# Mutating a Nanobody Against a Kroppenstedtia Asp23 Family Protein

The target is a cell envelope-related Asp23 family protein from Kroppenstedtia.

Target sequence: MGAPEREVQGALEAAVAAAAANTEGIQKVTGCEVEVKSPESLVREGERAVTVRLKMVVEYGANIPEVGKRVAGGVRQTIFRISGWGLSEIVLEVEDVYLPDHTAEEGPEKG

Starting nanobody, numbered sequentially along its chain: QVQLQESGGGLVQAGGSLRLSCAASGSIPSSLYMGWYRQAPGKEREFVAGISRDGSTYYADSVKGRFTISRDNAKNTVYLQMNSLKPEDTAVYYCAVYWILTLGDGDVTLVIIDYWGQGTQVTVSS

Here is the predicted structure of the unmutated complex.
């Protein structure tokens, strides 16, 4: 009923957050929400779509679009391995950029 | 670094109009979109409208026909004209800079929200 799906959704959120946090260019993940779209929204029998919202801190100098693609790829694979479901949309919210606070070695500070 | 400053919010009666502005300081990369999100009390931020660098516009269904997004490239500024306002439009409106990308085969939409403004309050009374 609702409890087994909530347990899968919780496992997905934990695994998705871990996959994102382990991605090159990511300092840490500060938020993760996973939503499983209802079958009545998709009309196809047995099909389920997952949307993900992540909040993250990226490393200074990271190429944001490329890091985002890496995160999205890892998250897609993680969702498929755990649930067999597909990722349809992922929203990545960059909350901050990690700055190593050593001004003498890295030139002028930004942000 | 890009910094965003919103202005133009306020209190207006239902049916009224407001025009929001978002001025960007610094260089905006050519591949970025600018747009507006809003957050009502107790709700998540939601997309309102966006405009690409080439001028293509995008709107949430709830605001189509009532809101118009535009940009002035010389001033690095994006505007949101809000007409026929409803109490349901009450929210803090945030300017954002973001990418919209797809993964390999086009099956996955990736949205990356890179910068947010401080927000401007819009209150629509009945």
């Amino acid at each position: 009923m609702g409890a087994p799906e909530r347990e899968v959704q919780g496992a997905l959120e934990a695994a998705v957050a871990a996959a994102a946090a382990n991605t090159e260019g990511i300092q840490k993940v500060t938020g993760c929400e996973v939503e499983v779209k209802s079958p009545e929204s998709l009309v196809r029998e047995g099909e389920r779509a997952v949307t993900v919202r992540l909040k993250m801190v990226v490393e200074y100098g990271a190429n944001i679009p490329e890091v985002g693609k890496r995160v999205a790829g890892g998250v897609r694979q993680t969702i498929f391995r755990i649930s067999g479901w597909g990722l349809s949309e992922i929203v990545l919210e960059v909350e901050d950029v990690y700055l190593p606070d050593h001004t003498a070695e890295e030139g002028p500070e930004k942000g | 670094q890009v910094q965003l400053q919103e202005s133009g919010g306020g209190l207006v009666q239902a049916g009224g109009s407001l025009r929001l502005s978002c001025a960007a300081s610094g260089s905006i990369p050519s591949s970025l979109y600018m747009g507006w999100y809003r957050q009502a009390p107790g709700k998540e931020r939601e997309f309102v409208a966006g405009i690409s660098r080439d001028g293509s516009t995008y709107y949430a269904d709830s605001v189509k026909g009532r809101f118009t997004i535009s940009r002035d490239n010389a001033k690095n500024t994006v505007y949101l004209q809000m007409n026929s306002l409803k109490p349901e439009d009450t929210a803090v409106y945030y300017c954002a800079v973001y990418w919209i990308l797809t993964l390999g085969d086009g099956d996955v939409t990736l949205v990356i929200i890179d910068y947010w403004g401080q927000g401007t309050q819009v209150t629509v009374s009945s």

All structures and binding changes here are computational predictions, not experimental observations.

## Mutant 1

Problem: The binder's CDR3 loop changes V to Q at position 108 and L to Y at position 110. V108 touches target R76 and L87, while L110 nestles among target G68, K69, A72, I90 and L92. Is this mutant predicted to bind more strongly or more weakly than its parent sequence, here the starting design?

Solution: Much more weakly, in the model. No reliable placement emerges. Tyrosine may crowd the space between the target's helix and strand, but the two mutations cannot be judged separately.

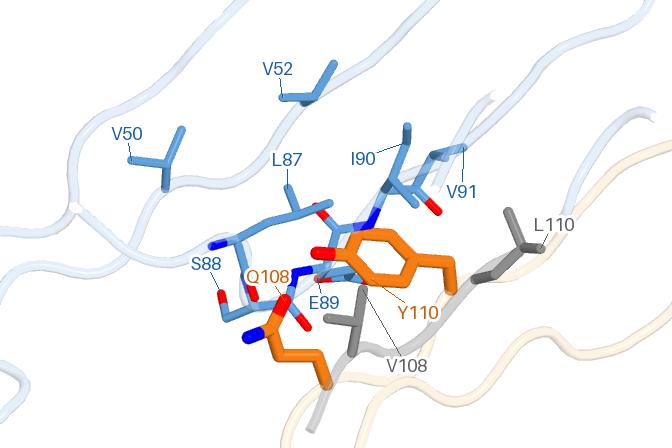
L110Y and V108Q overlaid on the parent's pose near target L87 to V91, with old side chains gray, new ones orange and target residues blue. Dashes in these pictures mark polar contacts in a single prediction; the text goes by what most predictions agree on, which may be fewer bonds.

## Mutant 2

Problem: The binder changes V to E at position 108, beside target R76 and L87, and I to L at position 113, whose backbone hydrogen-bonds to target L92 and V94. Which word fits the predicted binding, stronger or weaker?

Solution: Weaker, by a wide predicted margin, with an uncertain pose. Glutamate may sit poorly against hydrophobic L87, or leucine may favor strand pairing less than the β-branched isoleucine does.

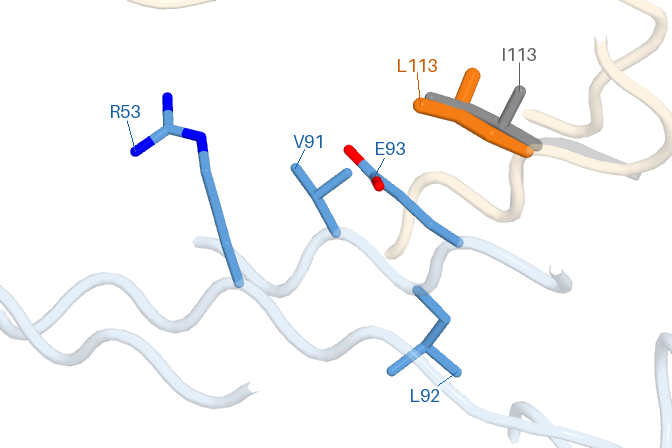
I113L beside target R53, V91, L92 and E93.

## Mutant 3

Problem: CDR3 changes L to V at position 101 and I to V at position 113. L101 rests against P65 and K69 of the target helix, and I113 pairs with the target strand. Would replacing the parent sequence with this mutant improve predicted binding?

Solution: No, it is a predicted setback, and the pose is unreliable. Both side chains lose a carbon, which may leave less hydrophobic surface to bury.

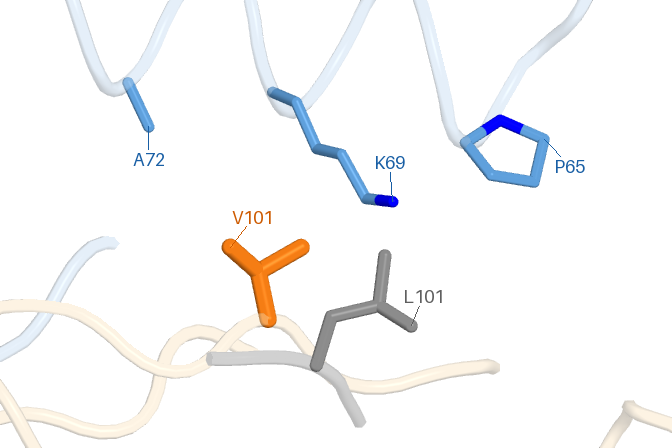
L101V overlaid on the parent's pose near target P65, K69 and A72.

## Mutant 4

Problem: CDR3 changes I to F at position 112, which contacts target I64 and L92. Is the binder predicted to improve?

Solution: It appears not; modelled binding worsens sharply, and the binder has no dependable position. A rigid ring probably fits badly between helix and strand.

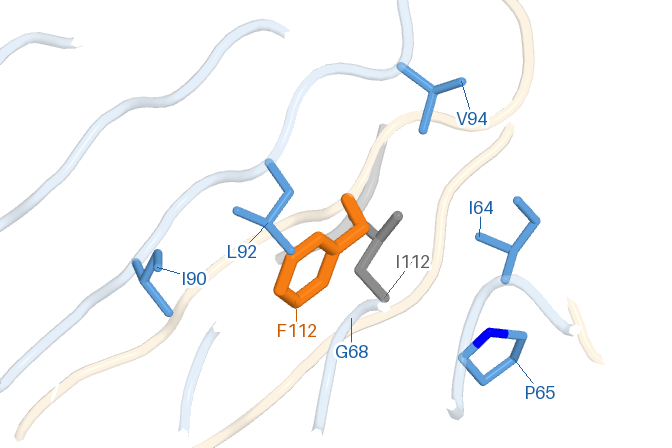
I112F overlaid on the parent's pose among target I64, P65, G68, L92 and V94.

## Mutant 5

Problem: The binder changes T to K at position 109 and L to F at position 110. T109 makes backbone hydrogen bonds with target S88 and I90, and L110 lies between the target's helix and strand. Is predicted binding impaired?

Solution: Yes, severely, in the prediction, which yields no trustworthy pose. Both mutants with an aromatic residue at 110 fare badly, suggesting crowding, although each carries a second mutation.

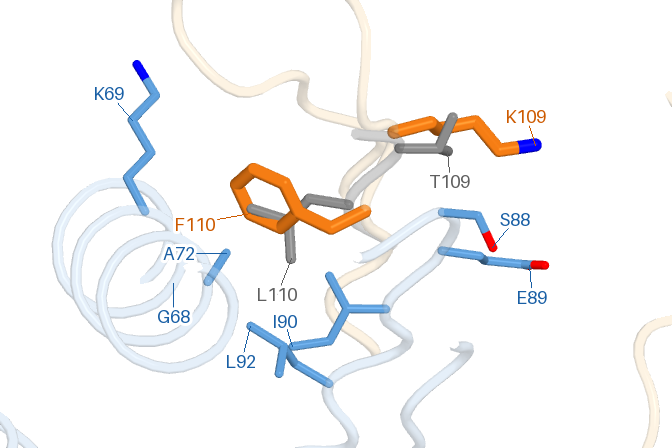
L110F and T109K near target G68, K69, A72, S88, E89 and I90.

## Mutant 6

Problem: CDR3 changes L to F at position 101 and D to Y at position 114. L101 contacts target P65 and K69, while D114 only grazes target I64 and V94. Is the mutant a stronger or weaker predicted binder than the parent sequence?

Solution: Stronger, in the model, so it becomes the parent sequence. F101 keeps both contacts, and Y114 settles against target I64. Binder I112 gains target P65 and binder I113 gains target E93, while binder L103 loses target A72. A broader cover for the helix could help, as could removing a charge from a hydrophobic patch.

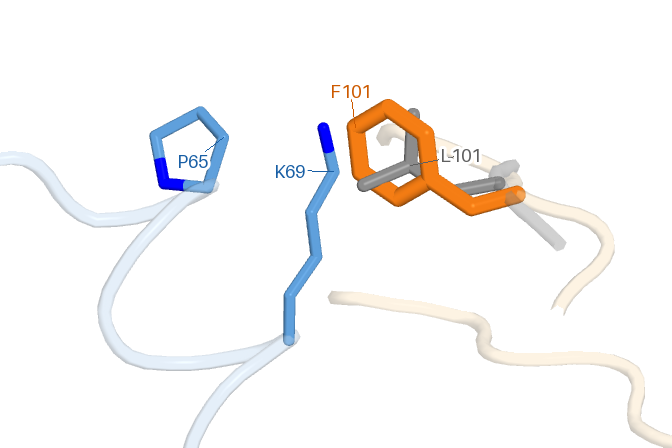
L101F beside target P65 and K69.

## Mutant 7

Problem: CDR3 changes V to K at position 111. The valine touches target V91, and its backbone hydrogen-bonds to target I90 and L92. Is stronger or weaker the right word for predicted binding?

Solution: Stronger, by prediction, and K111 joins the parent sequence. The backbone bonds persist while the V91 contact drops away, so the contacts do not explain the gain. Lysine may suit a strand flanked by the target's acidic E89 and E93.

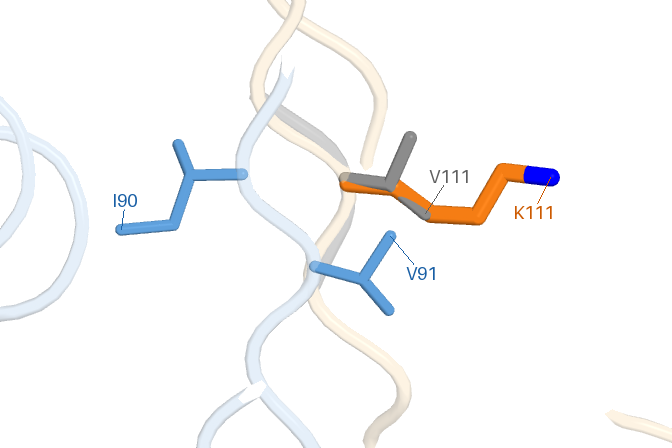
V111K beside target I90 and V91.

## Mutant 8

Problem: The binder changes I to T at position 28 in CDR1 and Y to W at position 115 in CDR3. Neither residue has a lasting target contact. Would adopting this mutant improve predicted binding?

Solution: No, it is a large predicted setback. Neither new residue engages the target steadily, and binder Y114 even gains target V94. The contacts leave the loss unexplained; the binder's own loop shape may be affected.

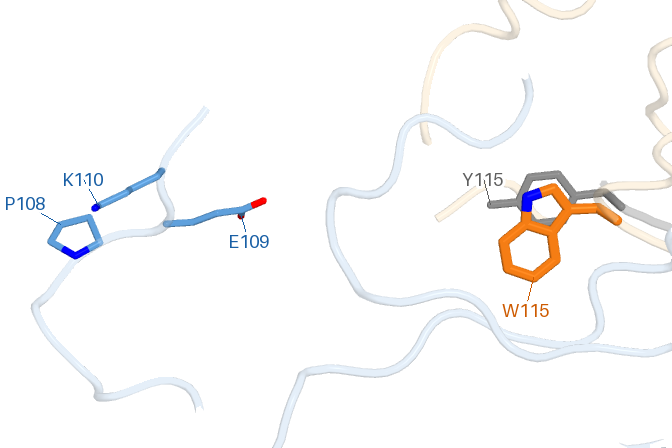
Y115W near target P108, E109 and K110.

## Mutant 9

Problem: CDR3 changes D to P at position 105, which has no persistent target contact, and Y to L at position 114, which leans on target I64. Do these mutations improve the binder in the model?

Solution: It appears so, and both enter the parent sequence. P105 just brushes target R76, and L114 contacts target V94 in place of I64. Binder L103, T109 and L110 gain target K69, E89 and G68, respectively. Proline may stiffen the loop, or leucine may fit the strand's end better.

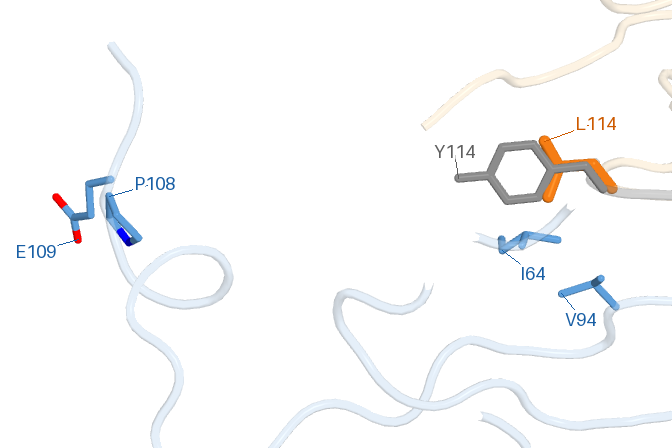
Y114L near target I64, V94, P108 and E109.

## Mutant 10

Problem: The binder changes V to I at position 108, which now touches target L87, and I to W at position 113. I113 lies across target V91 and E93, with backbone bonds to L92 and V94. Do the mutations impair predicted binding?

Solution: Yes, it is predicted to be greatly impaired. I108 adds target R76 and W113 keeps the same partners, but binder framework residue W116 loses its hydrogen bond to target E93. The bulky new ring may disturb that bond.

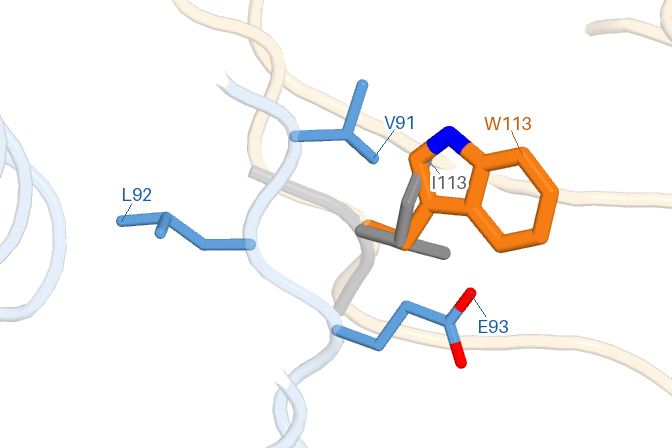
I113W beside target V91, L92 and E93.

## Mutant 11

Problem: The binder changes F to E at position 101, which covers target P65 and K69, and V to L at position 108, next to target L87. Is the mutant expected to bind more strongly or more weakly than the parent sequence?

Solution: Neither; it is predicted to be about on par, and the parent sequence stays. E101 forms a salt bridge with target K69, L108 spreads over target R76 and L87 to E89, and L114 gains target I64. However, binder W99, L103 and L110 lose target I64, K69 and A72, respectively. The gains and the lost helix contacts may cancel.

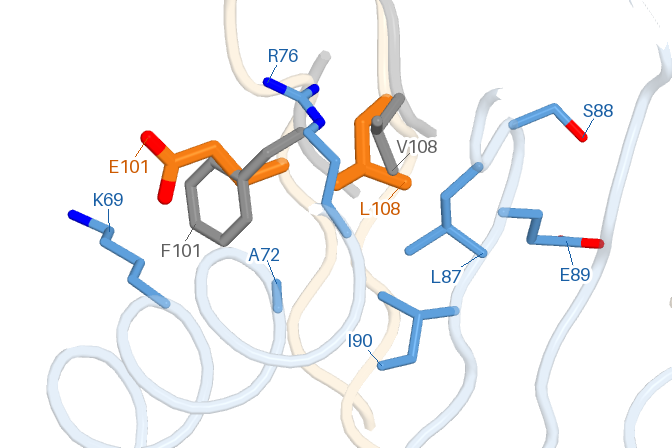
V108L and F101E near target K69, A72, R76, L87, S88 and E89.

## Mutant 12

Problem: The binder changes only V to I at position 108, beside target L87. Which describes its predicted binding, stronger or weaker?

Solution: Neither; the model finds it about equal, so V108 remains. I108 adds target R76, while a salt bridge that the parent sequence makes between binder K111 and target E89 disappears. Since isoleucine alone is tolerated, W113 is the likelier cause of mutant 10's decline.

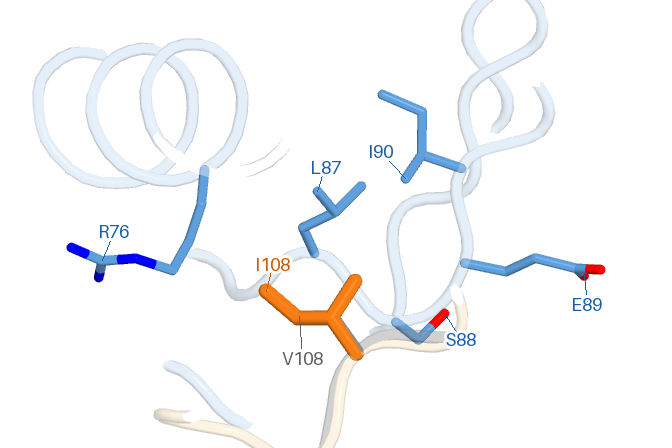
V108I near target R76, L87, S88, E89 and I90.

## Mutant 13

Problem: CDR2 changes R to S at position 53, which makes no regular contact with the target. Would switching to this mutant improve predicted binding?

Solution: No, it is a lateral change in the model and is not kept. S53 also stays clear of the target, so this position probably contributes little.

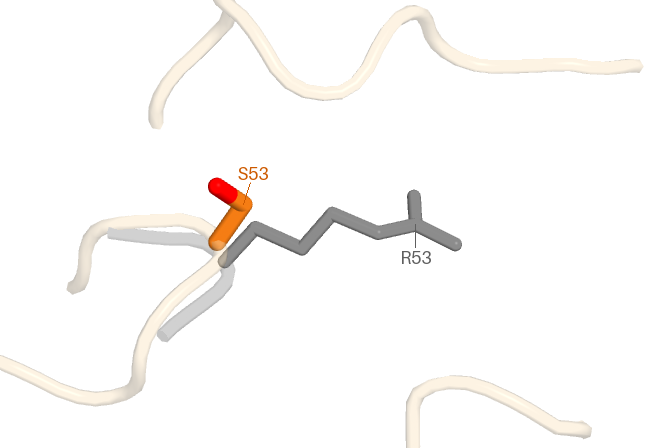
Binder R53S, with no target residue close enough to draw.

## Mutant 14

Problem: The binder changes L to V at position 110, which sits among target G68, K69, A72, I90 and L92. Does this improve the binder's predicted affinity?

Solution: It appears not; modelled binding hardly changes, and L110 stays. V110 reaches only I90. Binder F101 loses target P65 and the K111 salt bridge goes, but binder L103 gains target A72 and V108 gains target R76. Those neighbors may compensate for the smaller hydrophobic side chain.

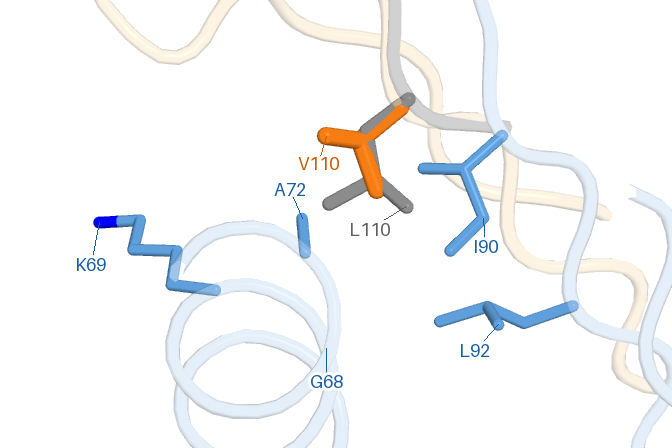
L110V among target G68, K69, A72, I90 and L92.

## Mutant 15

Problem: The binder changes K to V at position 111 and L to K at position 114. K111 forms a salt bridge with target E89, touches V91 and makes backbone bonds with I90 and L92. L114 contacts target V94. Is binding impaired in the model?

Solution: Yes, predicted binding is badly impaired, and the pose changes. V111 pairs with target L92 and V94, two residues farther along, and touches E93, while K114 finds no stable partner. Losing the salt bridge and a hydrophobic contact together may let the strand slip.

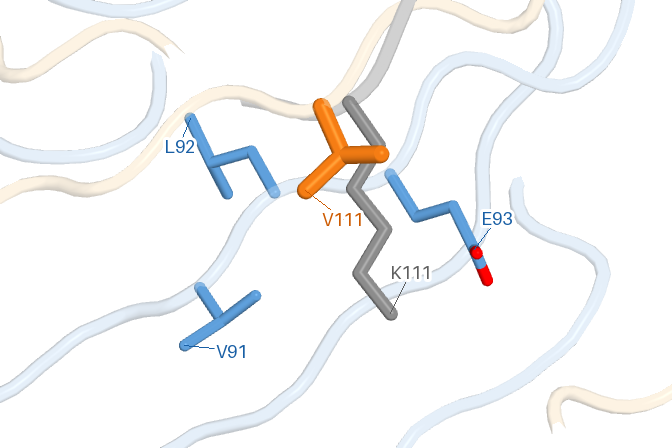
K111V near target V91, L92 and E93, with the parent binder overlaid on the new pose.

## Mutant 16

Problem: The binder changes L to F at position 114, against target V94. Is this a stronger or weaker predicted binder than the parent sequence?

Solution: Far weaker, according to the model. F114 touches target I64, V94 and V97, so the wider contact does not account for the result. A ring may strain the current loop, although tyrosine was accommodated here in an earlier parent sequence.

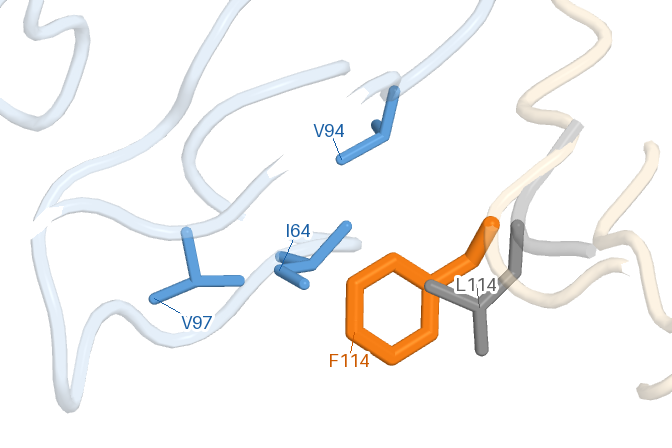
L114F beside target I64, V94 and V97.

## Mutant 17

Problem: The binder changes L to R at position 110, between the target helix at G68, K69 and A72 and the strand at I90 and L92. Should predicted binding be called stronger or weaker?

Solution: Much weaker, in the prediction, with no convincing pose. Arginine would probably bury a positive charge in a hydrophobic pocket near target K69 and R76.

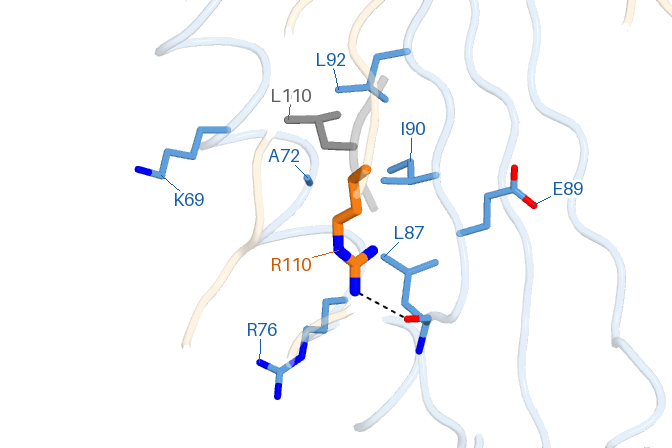
L110R near target K69, A72, R76, I90 and L92.

## Mutant 18

Problem: The binder changes L to T at position 110, in the pocket lined by target G68, K69, A72, I90 and L92. Would trading the parent sequence for this mutant improve predicted binding?

Solution: No, it is a major predicted setback. T110 keeps only I90 and L92, binder F101 loses target P65, and binder L114 loses target V94. Similarly sized valine is tolerated, so threonine's polar hydroxyl is the likely problem.

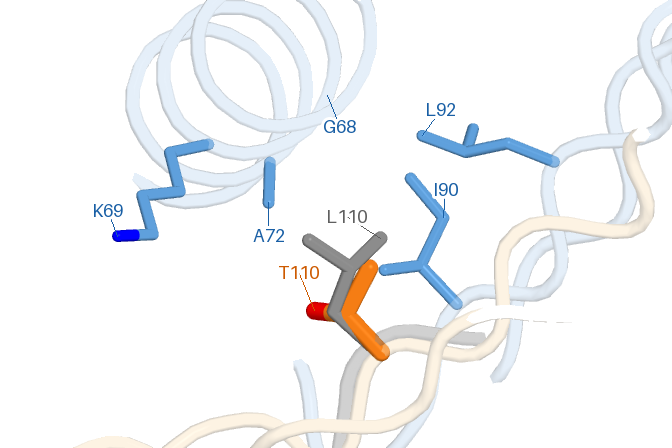
L110T among target G68, K69, A72, I90 and L92.

## What the target wants from a binder

Mutant 9 is the best design overall, with a confidently modelled interface and far better predicted binding than the start. Relative to the starting nanobody, it carries L to F at position 101, D to P at position 105, V to K at position 111 and D to L at position 114.

Final sequence: QVQLQESGGGLVQAGGSLRLSCAASGSIPSSLYMGWYRQAPGKEREFVAGISRDGSTYYADSVKGRFTISRDNAKNTVYLQMNSLKPEDTAVYYCAVYWIFTLGPGDVTLKIILYWGQGTQVTVSS

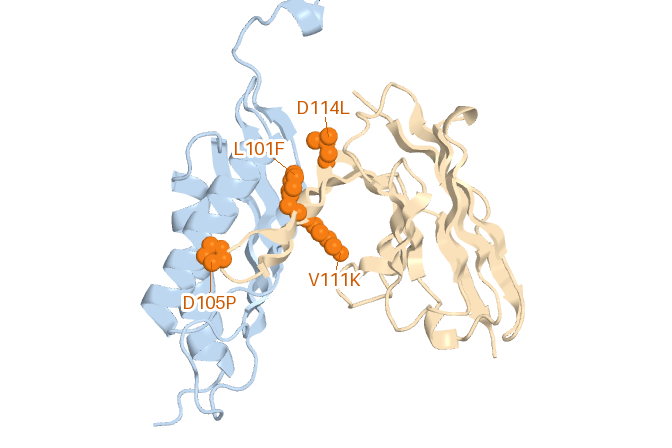
The final complex, with the target pale blue, the binder pale orange and side chains that differ from the start shown as orange spheres.

The predictions favor a CDR3 that pairs with the target from S88 to V94 through the backbones of binder T109, K111 and I113. Lysine at 111 can also reach target E89, and binder W116 hydrogen-bonds to target E93. Binder W99, F101 and L103 cover the target helix at I64, P65 and K69.

The favored side chains are mostly aliphatic: valine or isoleucine at 108, leucine or valine at 110, isoleucine at 112 and 113, and leucine at 114. The models argue against polar or charged residues at 110 and phenylalanine at 112 or 114. Aromatic rings at 110 and 113 also look unfavorable, though they appear only in double mutants.